# Editing a nanobody against a TetR family regulator

Target, a TetR family transcriptional regulator from Marinobacter mobilis (possibly a single domain): MLIEQANQDLTARIIAEASTDNGLHQRIEEGIRAYFAWGSEMGPVAYGIYREGFDEKSPAWRYRQQTISAVITIIRQQLNVLGFRHVSCLSIETLVGWIESAGATLFRHYPVAADTVEEQRELTTQMVKVMLDVVLEKN

Starting binder, a 113-residue nanobody: DVQLQASGGGSVQAGGSLRLSCVASQNILDFLYMGWYRQVPGSQRERVALIYKSSPNYAGSVEGRFTISRDNAKNSIYLQMNNLKPEDSAVYYCRAVDENDYWGQGTQVTVSS

Predicted structure:
């Protein structure tokens, strides 16, 4: 599987969950679920993707940046629709970074038990919902 | 502004095929993603398929039967619908998304038993 296609597939999965009429928190939860499902399906390949994605000399770094940019755009679009146009780019980037870090922490340790994946996903979801609420109140 | 013109709907028997087309008034590379949605009267619109770059994503009910594709040169996306079922009957809408949300006018698909 090409690293480019793996990142595009992740982005498409996140977009699919963001494109529903569900409430904002539910859309966030389903997006995080899609991310963790993607990581689990990649298995040992996810480990390599996370390592190379942080190496600026690797093409994987550019593909990771494209995914991050797309996710930020999706979140911006959702917030614009809800009337939160003035939420800073830095806040959105920080939120995305937390989600990415949670996945990287987990999937750097292949193999990972399914129960451990679910526990991390649930924790990540709850933490991100709290962070999102703080960010939205400030605006 | 952005216009999306959907076409290709019609009536077919169950098991038949249709191909929907959507032409955008601007370069489709400028959108984050495009997709097809459908709506039955009295219900919310539901995602059928979307495409991000070369990566499609499908609703479970249509996976294996429908194929979304794009032609950048023609500023178009398509939906090839095979093995159509009566429950696929709906108005089909083309959607494009950047920081804004754009919808086409819809095209009716009717599948009879």
């Amino acid at each position: 599987m090409l690293i480019e296609q793996a990142n595009q597939d992740l982005t498409a999965r996140i977009i699919a969950e963001a494109s529903t009429d569900n409430g904002l928190h539910q859309r966030i939860e389903e997006g995080i679920r899609a991310y963790f499902a993607w990581g689990s399906e990649m298995g040992p390949v996810a480990y390599g993707i996370y390592r190379e994605g942080f190496d600026e000399k690797s093409p994987a770094w550019r593909y990771r940046q494209q995914t991050i940019s797309a996710v930020i755009t999706i979140i911006r679009q959702q917030l614009n629709v809800l009337g939160f146009r003035h939420v800073s780019c830095l806040s959105i980037e920080t939120l995305v970074g937390w989600i990415e870090s949670a996945g990287a922490t987990l999937f750097r340790h292949y193999p990972v038990a399914a129960d451990t994946v679910e526990e991390q996903r649930e924790l990540t979801t709850q933490m991100v919902k709290v962070m999102l609420d703080v960010v939205l109140e400030k605006n | 502004d952005v216009q999306l013109q959907a076409s290709g709907g019609g009536s077919v028997q169950a098991g038949g095929s249709l191909r929907l087309s959507c032409v955008a008034s601007q370069n489709i590379l400028d959108f984050l993603y495009m997709g097809w949605y459908r709506q039955v009267p009295g219900s919310q619109r539901e995602r059928v398929a979307l495409i991000y770059k070369s990566s499609p994503n499908y609703a479970g009910s249509v996976e294996g039967r429908f194929t979304i594709s794009r032609d950048n040169a023609k500023n178009s996306i398509y939906l090839q619908m095979n093995n159509l079922k009566p429950e696929d009957s709906a108005v089909y809408y083309c959607r494009a998304v950047d920081e804004n949300d754009y919808w086409g006018q819809g095209t009716q698909v009717t599948v009879s038993s």

The site was mostly helical, spanning target residues Q8 to D21 and Q66 to Q78. Numbering is sequential along each chain and follows no antibody scheme. All structures and binding effects here are model predictions, and experiments might disagree.

Each mutant was made from, and compared with, the best design so far, called the parent sequence.

## 1. N100D

Binder N100, in CDR3, only grazed target Q77 and R85. After N100D, the binder was predicted to bind about as before. The aspartate formed a salt bridge with target R85, and binder E99 gained a hydrogen bond involving backbone with target N80. Water may have offset these peripheral gains. The parent sequence stayed.

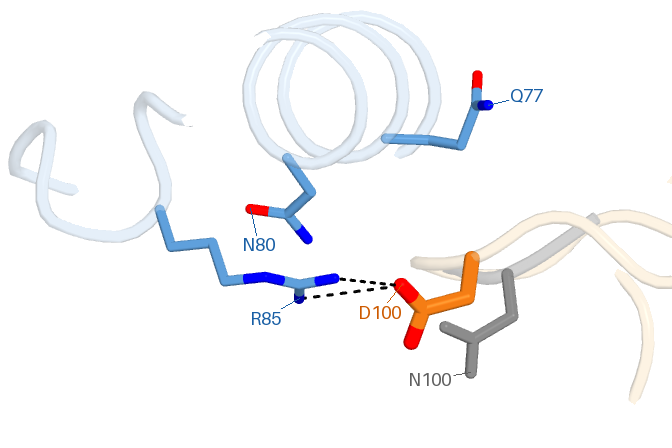
N100D with target Q77, N80 and R85 (old side chain gray, new one orange, target residues blue). Dashes in these pictures mark polar contacts in a single prediction; the description keeps to bonds found in a majority of the models.

## 2. Y33V/R95N

Binder Y33, in CDR1, rested against target I15, while R95, in CDR3, brushed target S19. With both edits in place, the modelled binding was worse. V33 still reached I15 and binder L32 and L50 gained contacts, but N95 had no lasting partner. Either shorter side chain could have been responsible, and neither was kept.

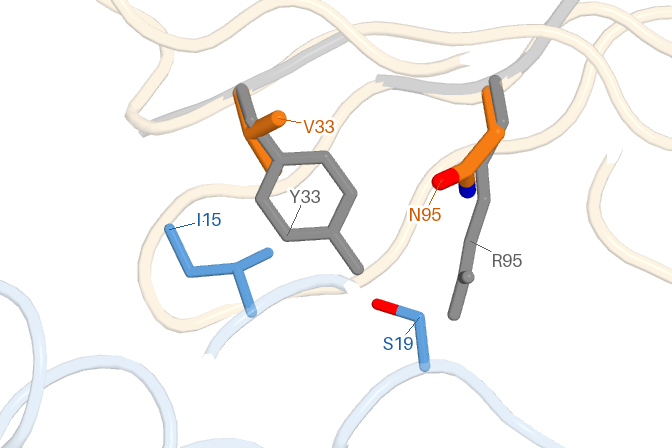
Y33V/R95N with target I15 and S19.

## 3. Y33H

This edit changed only the binder tyrosine lying against target I15. Predicted affinity turned out far lower, and the complex could not be modelled reliably. Histidine's smaller, more polar ring was probably a poor partner for isoleucine. Y33 stayed.

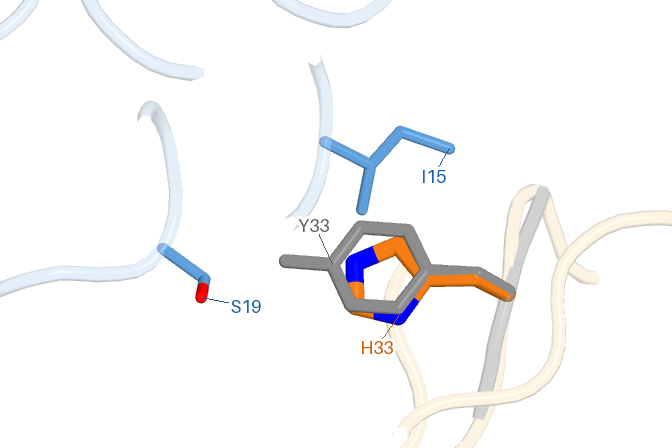
Y33H overlaid on the parent pose, with target I15 and S19.

## 4. L32Y

Binder L32, in CDR1, sat against target A70, T73 and I74. After L32Y, the binder was expected to bind far more loosely, with no dependable placement. Tyrosine was likely too bulky to fit against that helix, and the edit was dropped.

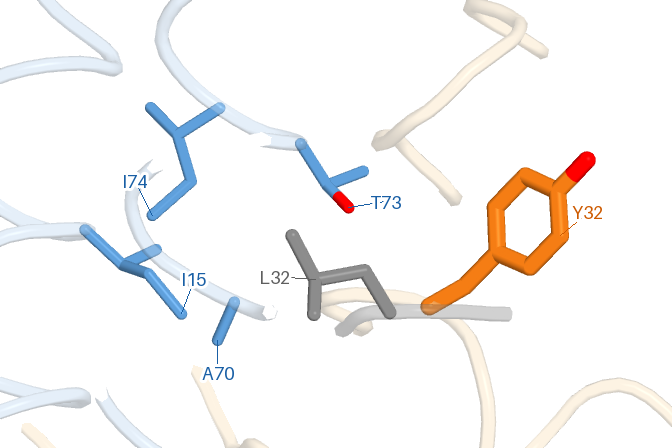
L32Y overlaid on the parent pose, with target I15, A70, T73 and I74.

## 5. D98H

Binder D98, in CDR3, made only glancing contact with target Q77. With histidine there, predicted binding was about the same. H98 skimmed target T73 and Q77, apparently too lightly for the change in charge to matter. The parent sequence was retained.

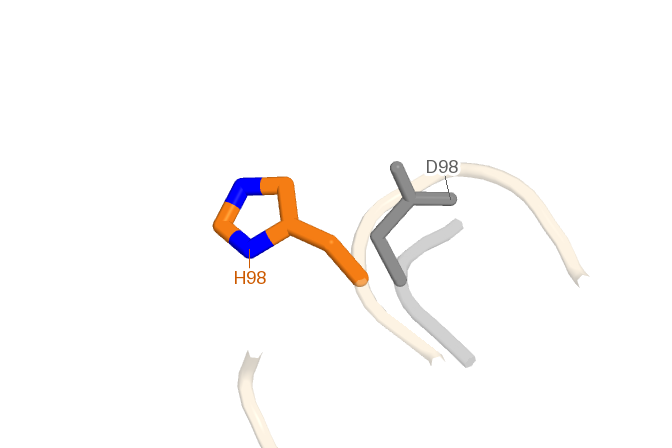
D98H, with no target residue near enough to draw.

## 6. S55R

Binder S55, in CDR2, lay against target Q8. Computed affinity following S55R came out far lower, and no trustworthy pose emerged. A long, charged side chain probably lacked room so close to the helix. The edit was discarded.

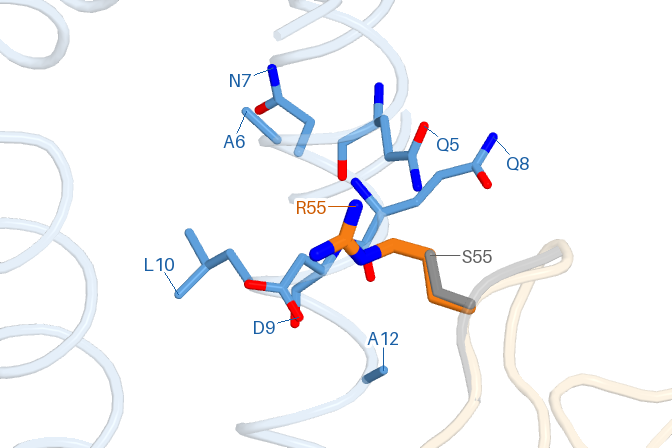
S55R overlaid on the parent pose, with target residues including Q5, Q8, D9 and A12.

## 7. L32V

This edit shortened the binder leucine facing target A70, T73 and I74. After L32V, the binder was predicted to bind tighter. Valine kept all those contacts, and binder L50 now reached target A12. Given the tyrosine result, a compact side chain seemed to seat better here. This mutant became the parent sequence.

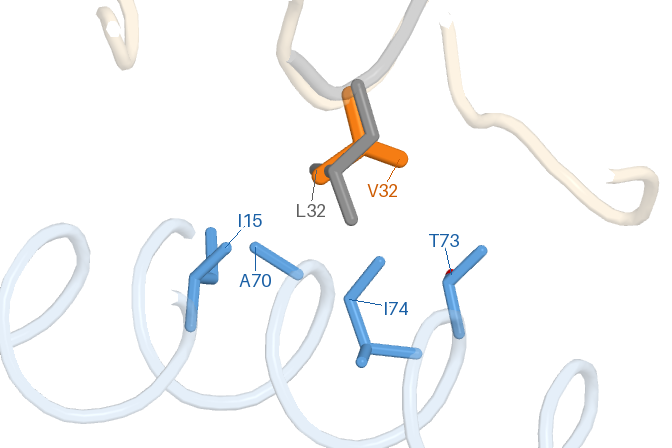
L32V with target I15, A70, T73 and I74.

## 8. E99M

Binder E99, in CDR3, lightly touched target T73, Q77 and N80. With methionine in place, the modelled binding was far worse and the pose uncertain. Those faint contacts did not explain so large a loss, although glutamate may suit the polar surroundings better. E99 stayed.

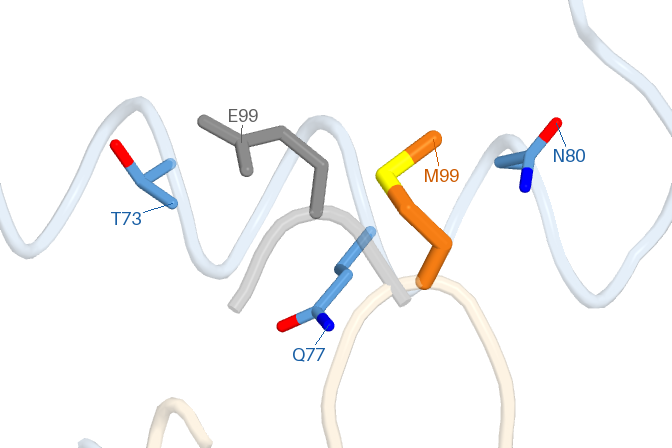
E99M with target T73, Q77 and N80.

## 9. Y33F/L50I

Binder Y33 now contacted target I15 and I74 and hydrogen-bonded to S19. Binder L50, in CDR2, covered target A12, I15 and A16. Predicted affinity following the pair was far higher.

F33 gave up the hydrogen bond but touched I15, S19 and I74. I50 kept leucine's partners, and binder V97 gained target I74. A closer nonpolar fit plausibly outweighed the lost bond, though neither edit was tested alone. Both were carried forward.

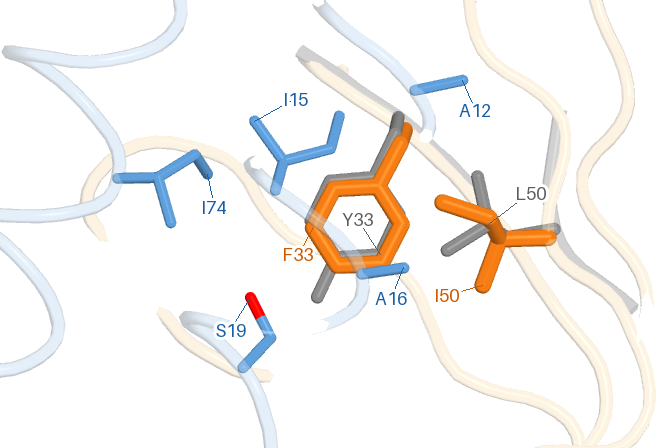
Y33F/L50I with target A12, I15, A16, S19 and I74.

## 10. S55A

This edit removed the hydroxyl from the binder serine beside target Q8. After S55A, the binder was expected to bind tighter. Alanine kept the Q8 contact, while binder V97 lost target Q77. Serine had shown no hydrogen bond to the target, so a methyl group may have been cheaper to bury. This became the parent sequence.

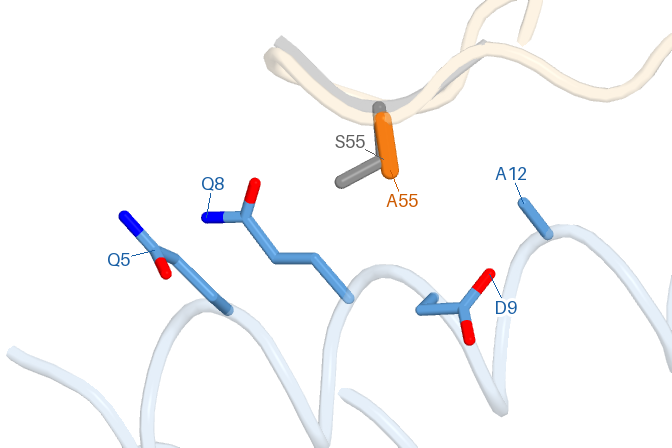
S55A with target Q5, Q8, D9 and A12.

## 11. K53I

Binder K53, in CDR2, also leaned on target Q8. With isoleucine there, predicted binding was far worse. I53 still touched Q8 and binder V97 regained target Q77, so the contacts offered no explanation. The loop may have needed lysine's flexibility or charge, and K53 stayed.

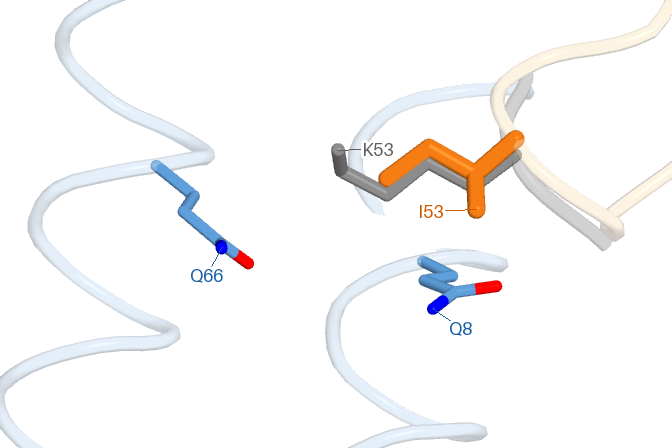
K53I with target Q8 and Q66.

## 12. N100Q

Binder N100 now just skirted target Q77. Computed affinity following N100Q was lower. The longer amide made the same marginal contact, leaving the cause unclear. The edit was not kept.

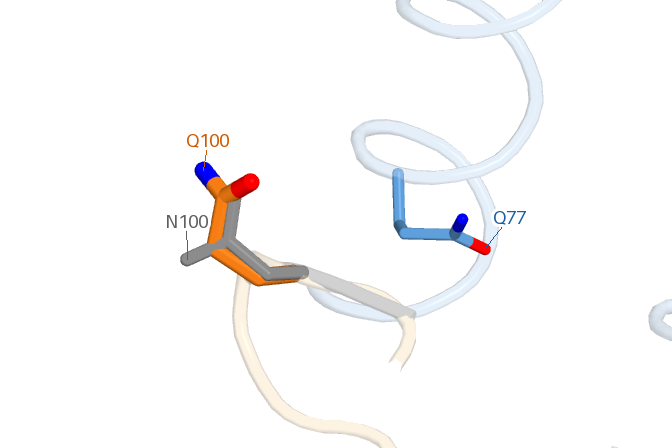
N100Q with target Q77.

## 13. R95K/N100D

In this parent sequence, binder R95 hydrogen-bonded to the backbone of target S19, and N100 grazed target Q77. After both edits, the binder was predicted to bind more loosely, and they were dropped.

K95 only brushed S19, and D100 formed no salt bridge this time. Binder N57 and V97 picked up target A16 and Q77, respectively. Since N100D had been neutral earlier, losing arginine's hydrogen bond was the likelier cause, although R95K was never tested alone.

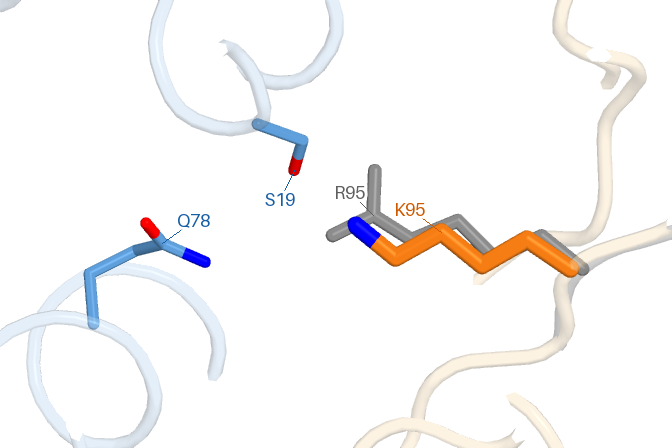
R95K with target S19 and Q78.

## 14. Y52L

Binder Y52, in CDR2, spanned target Q8, T11, A12, I15 and A70. With leucine in place, the modelled binding was far worse, and no reliable complex was found. Leucine probably could not cover the surface that the flat ring bridged between helices. Y52 stayed.

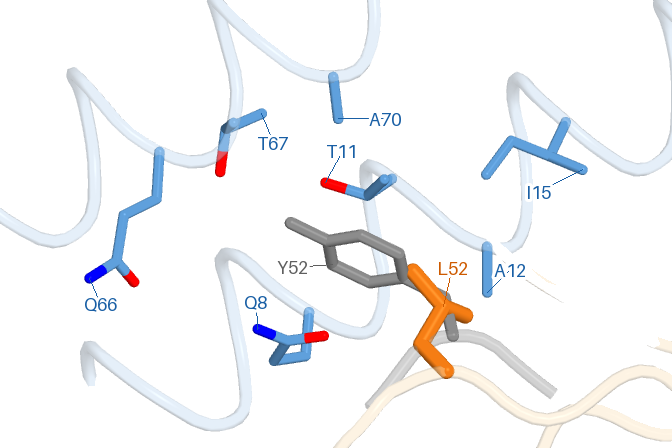
Y52L with target residues including Q8, T11, A12, I15 and A70.

## 15. I50W/R95Q

Binder I50 sat against target A12, I15 and A16, and R95 bonded to the target S19 backbone. Predicted affinity following these edits was far lower, with no credible pose. Tryptophan may have crowded the helix, and glutamine may have fallen short of S19. The effects could not be separated, and both edits were dropped.

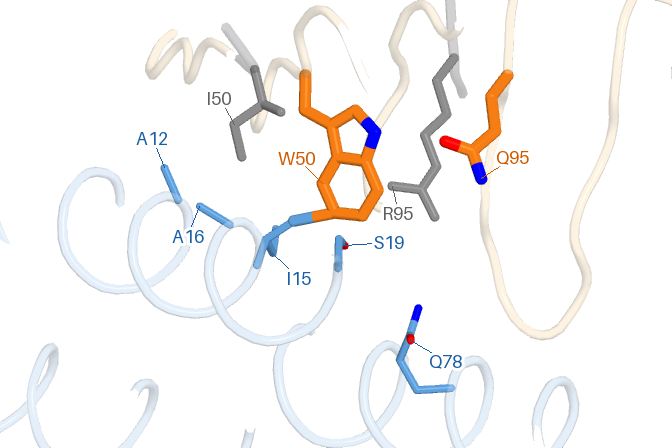
I50W/R95Q with target A12, I15, A16, S19 and Q78.

## 16. V97W

Binder V97, in CDR3, rested on target I74. After V97W, the binder was expected to bind far more loosely. W97 found no stable contact, binder V32 and F33 lost target I74, and binder I50 lost target A16. The large ring likely pushed the binder out of position. V97 stayed.

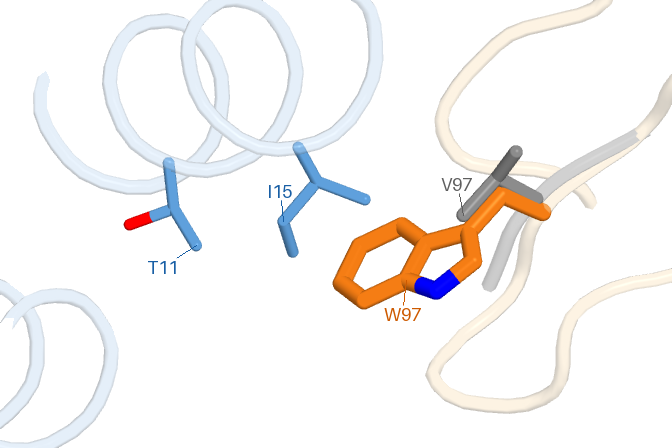
V97W with target T11 and I15, the parent binder overlaid on the new pose.

## 17. Y52R

This edit replaced the binder ring covering target Q8, T11, A12, I15 and A70. With arginine in place, predicted binding was far worse and the placement unreliable. A flexible, charged side chain probably matched this largely nonpolar patch poorly. The parent sequence stood.

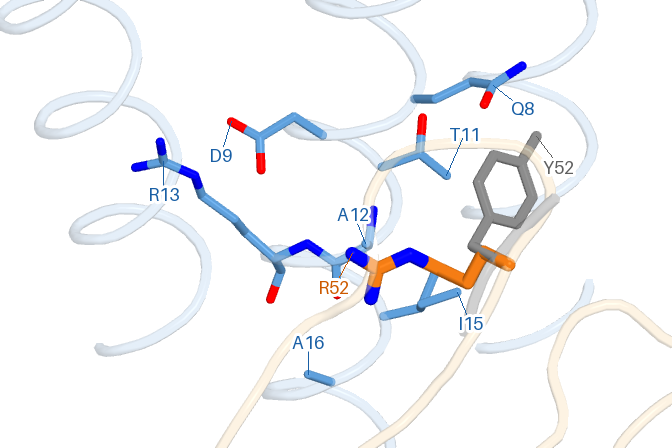
Y52R overlaid on the parent pose, with target residues including Q8, T11, A12 and I15.

## What this target wants from a binder

The best design was mutant 10, carrying L32V/Y33F/L50I/S55A. It was predicted to bind far better than the starting nanobody, with a confidently modelled interface.

Final sequence: DVQLQASGGGSVQAGGSLRLSCVASQNILDFVFMGWYRQVPGSQRERVAIIYKSAPNYAGSVEGRFTISRDNAKNSIYLQMNNLKPEDSAVYYCRAVDENDYWGQGTQVTVSS

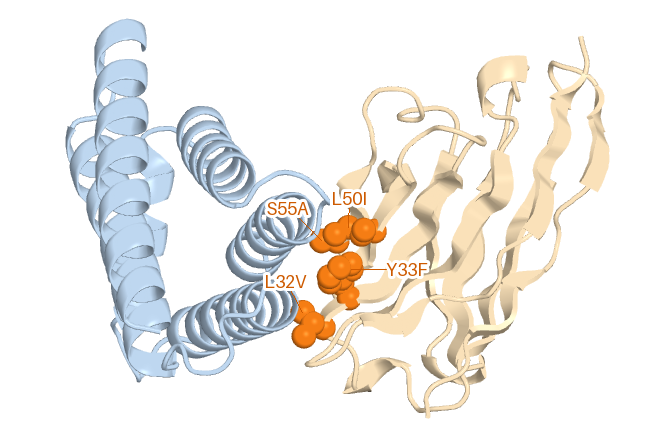
The final complex, target pale blue and binder pale orange, with side chains that differ from the start as orange spheres.

The predictions favored a snug nonpolar core over target A12, I15, A16, A70 and I74. On the binder, that meant compact valines at 32 and 97, the F33/I50 pair, and a broad aromatic ring at 52, where neither leucine nor arginine could stand in for tyrosine.

Around target Q8, they favored a small alanine at binder 55 and lysine at 53, alongside the hydrogen bonds from the untested S54. Binder R95, bonded to the target S19 backbone, and E99, against target T73, also looked worth keeping. Edits at the peripheral binder positions 98 and 100 brought no predicted gain, even with a new salt bridge.

The predictions argued against bulky side chains at binder 32, 55 and 97, and possibly 50, and against histidine at 33 or arginine at 52 within the nonpolar core.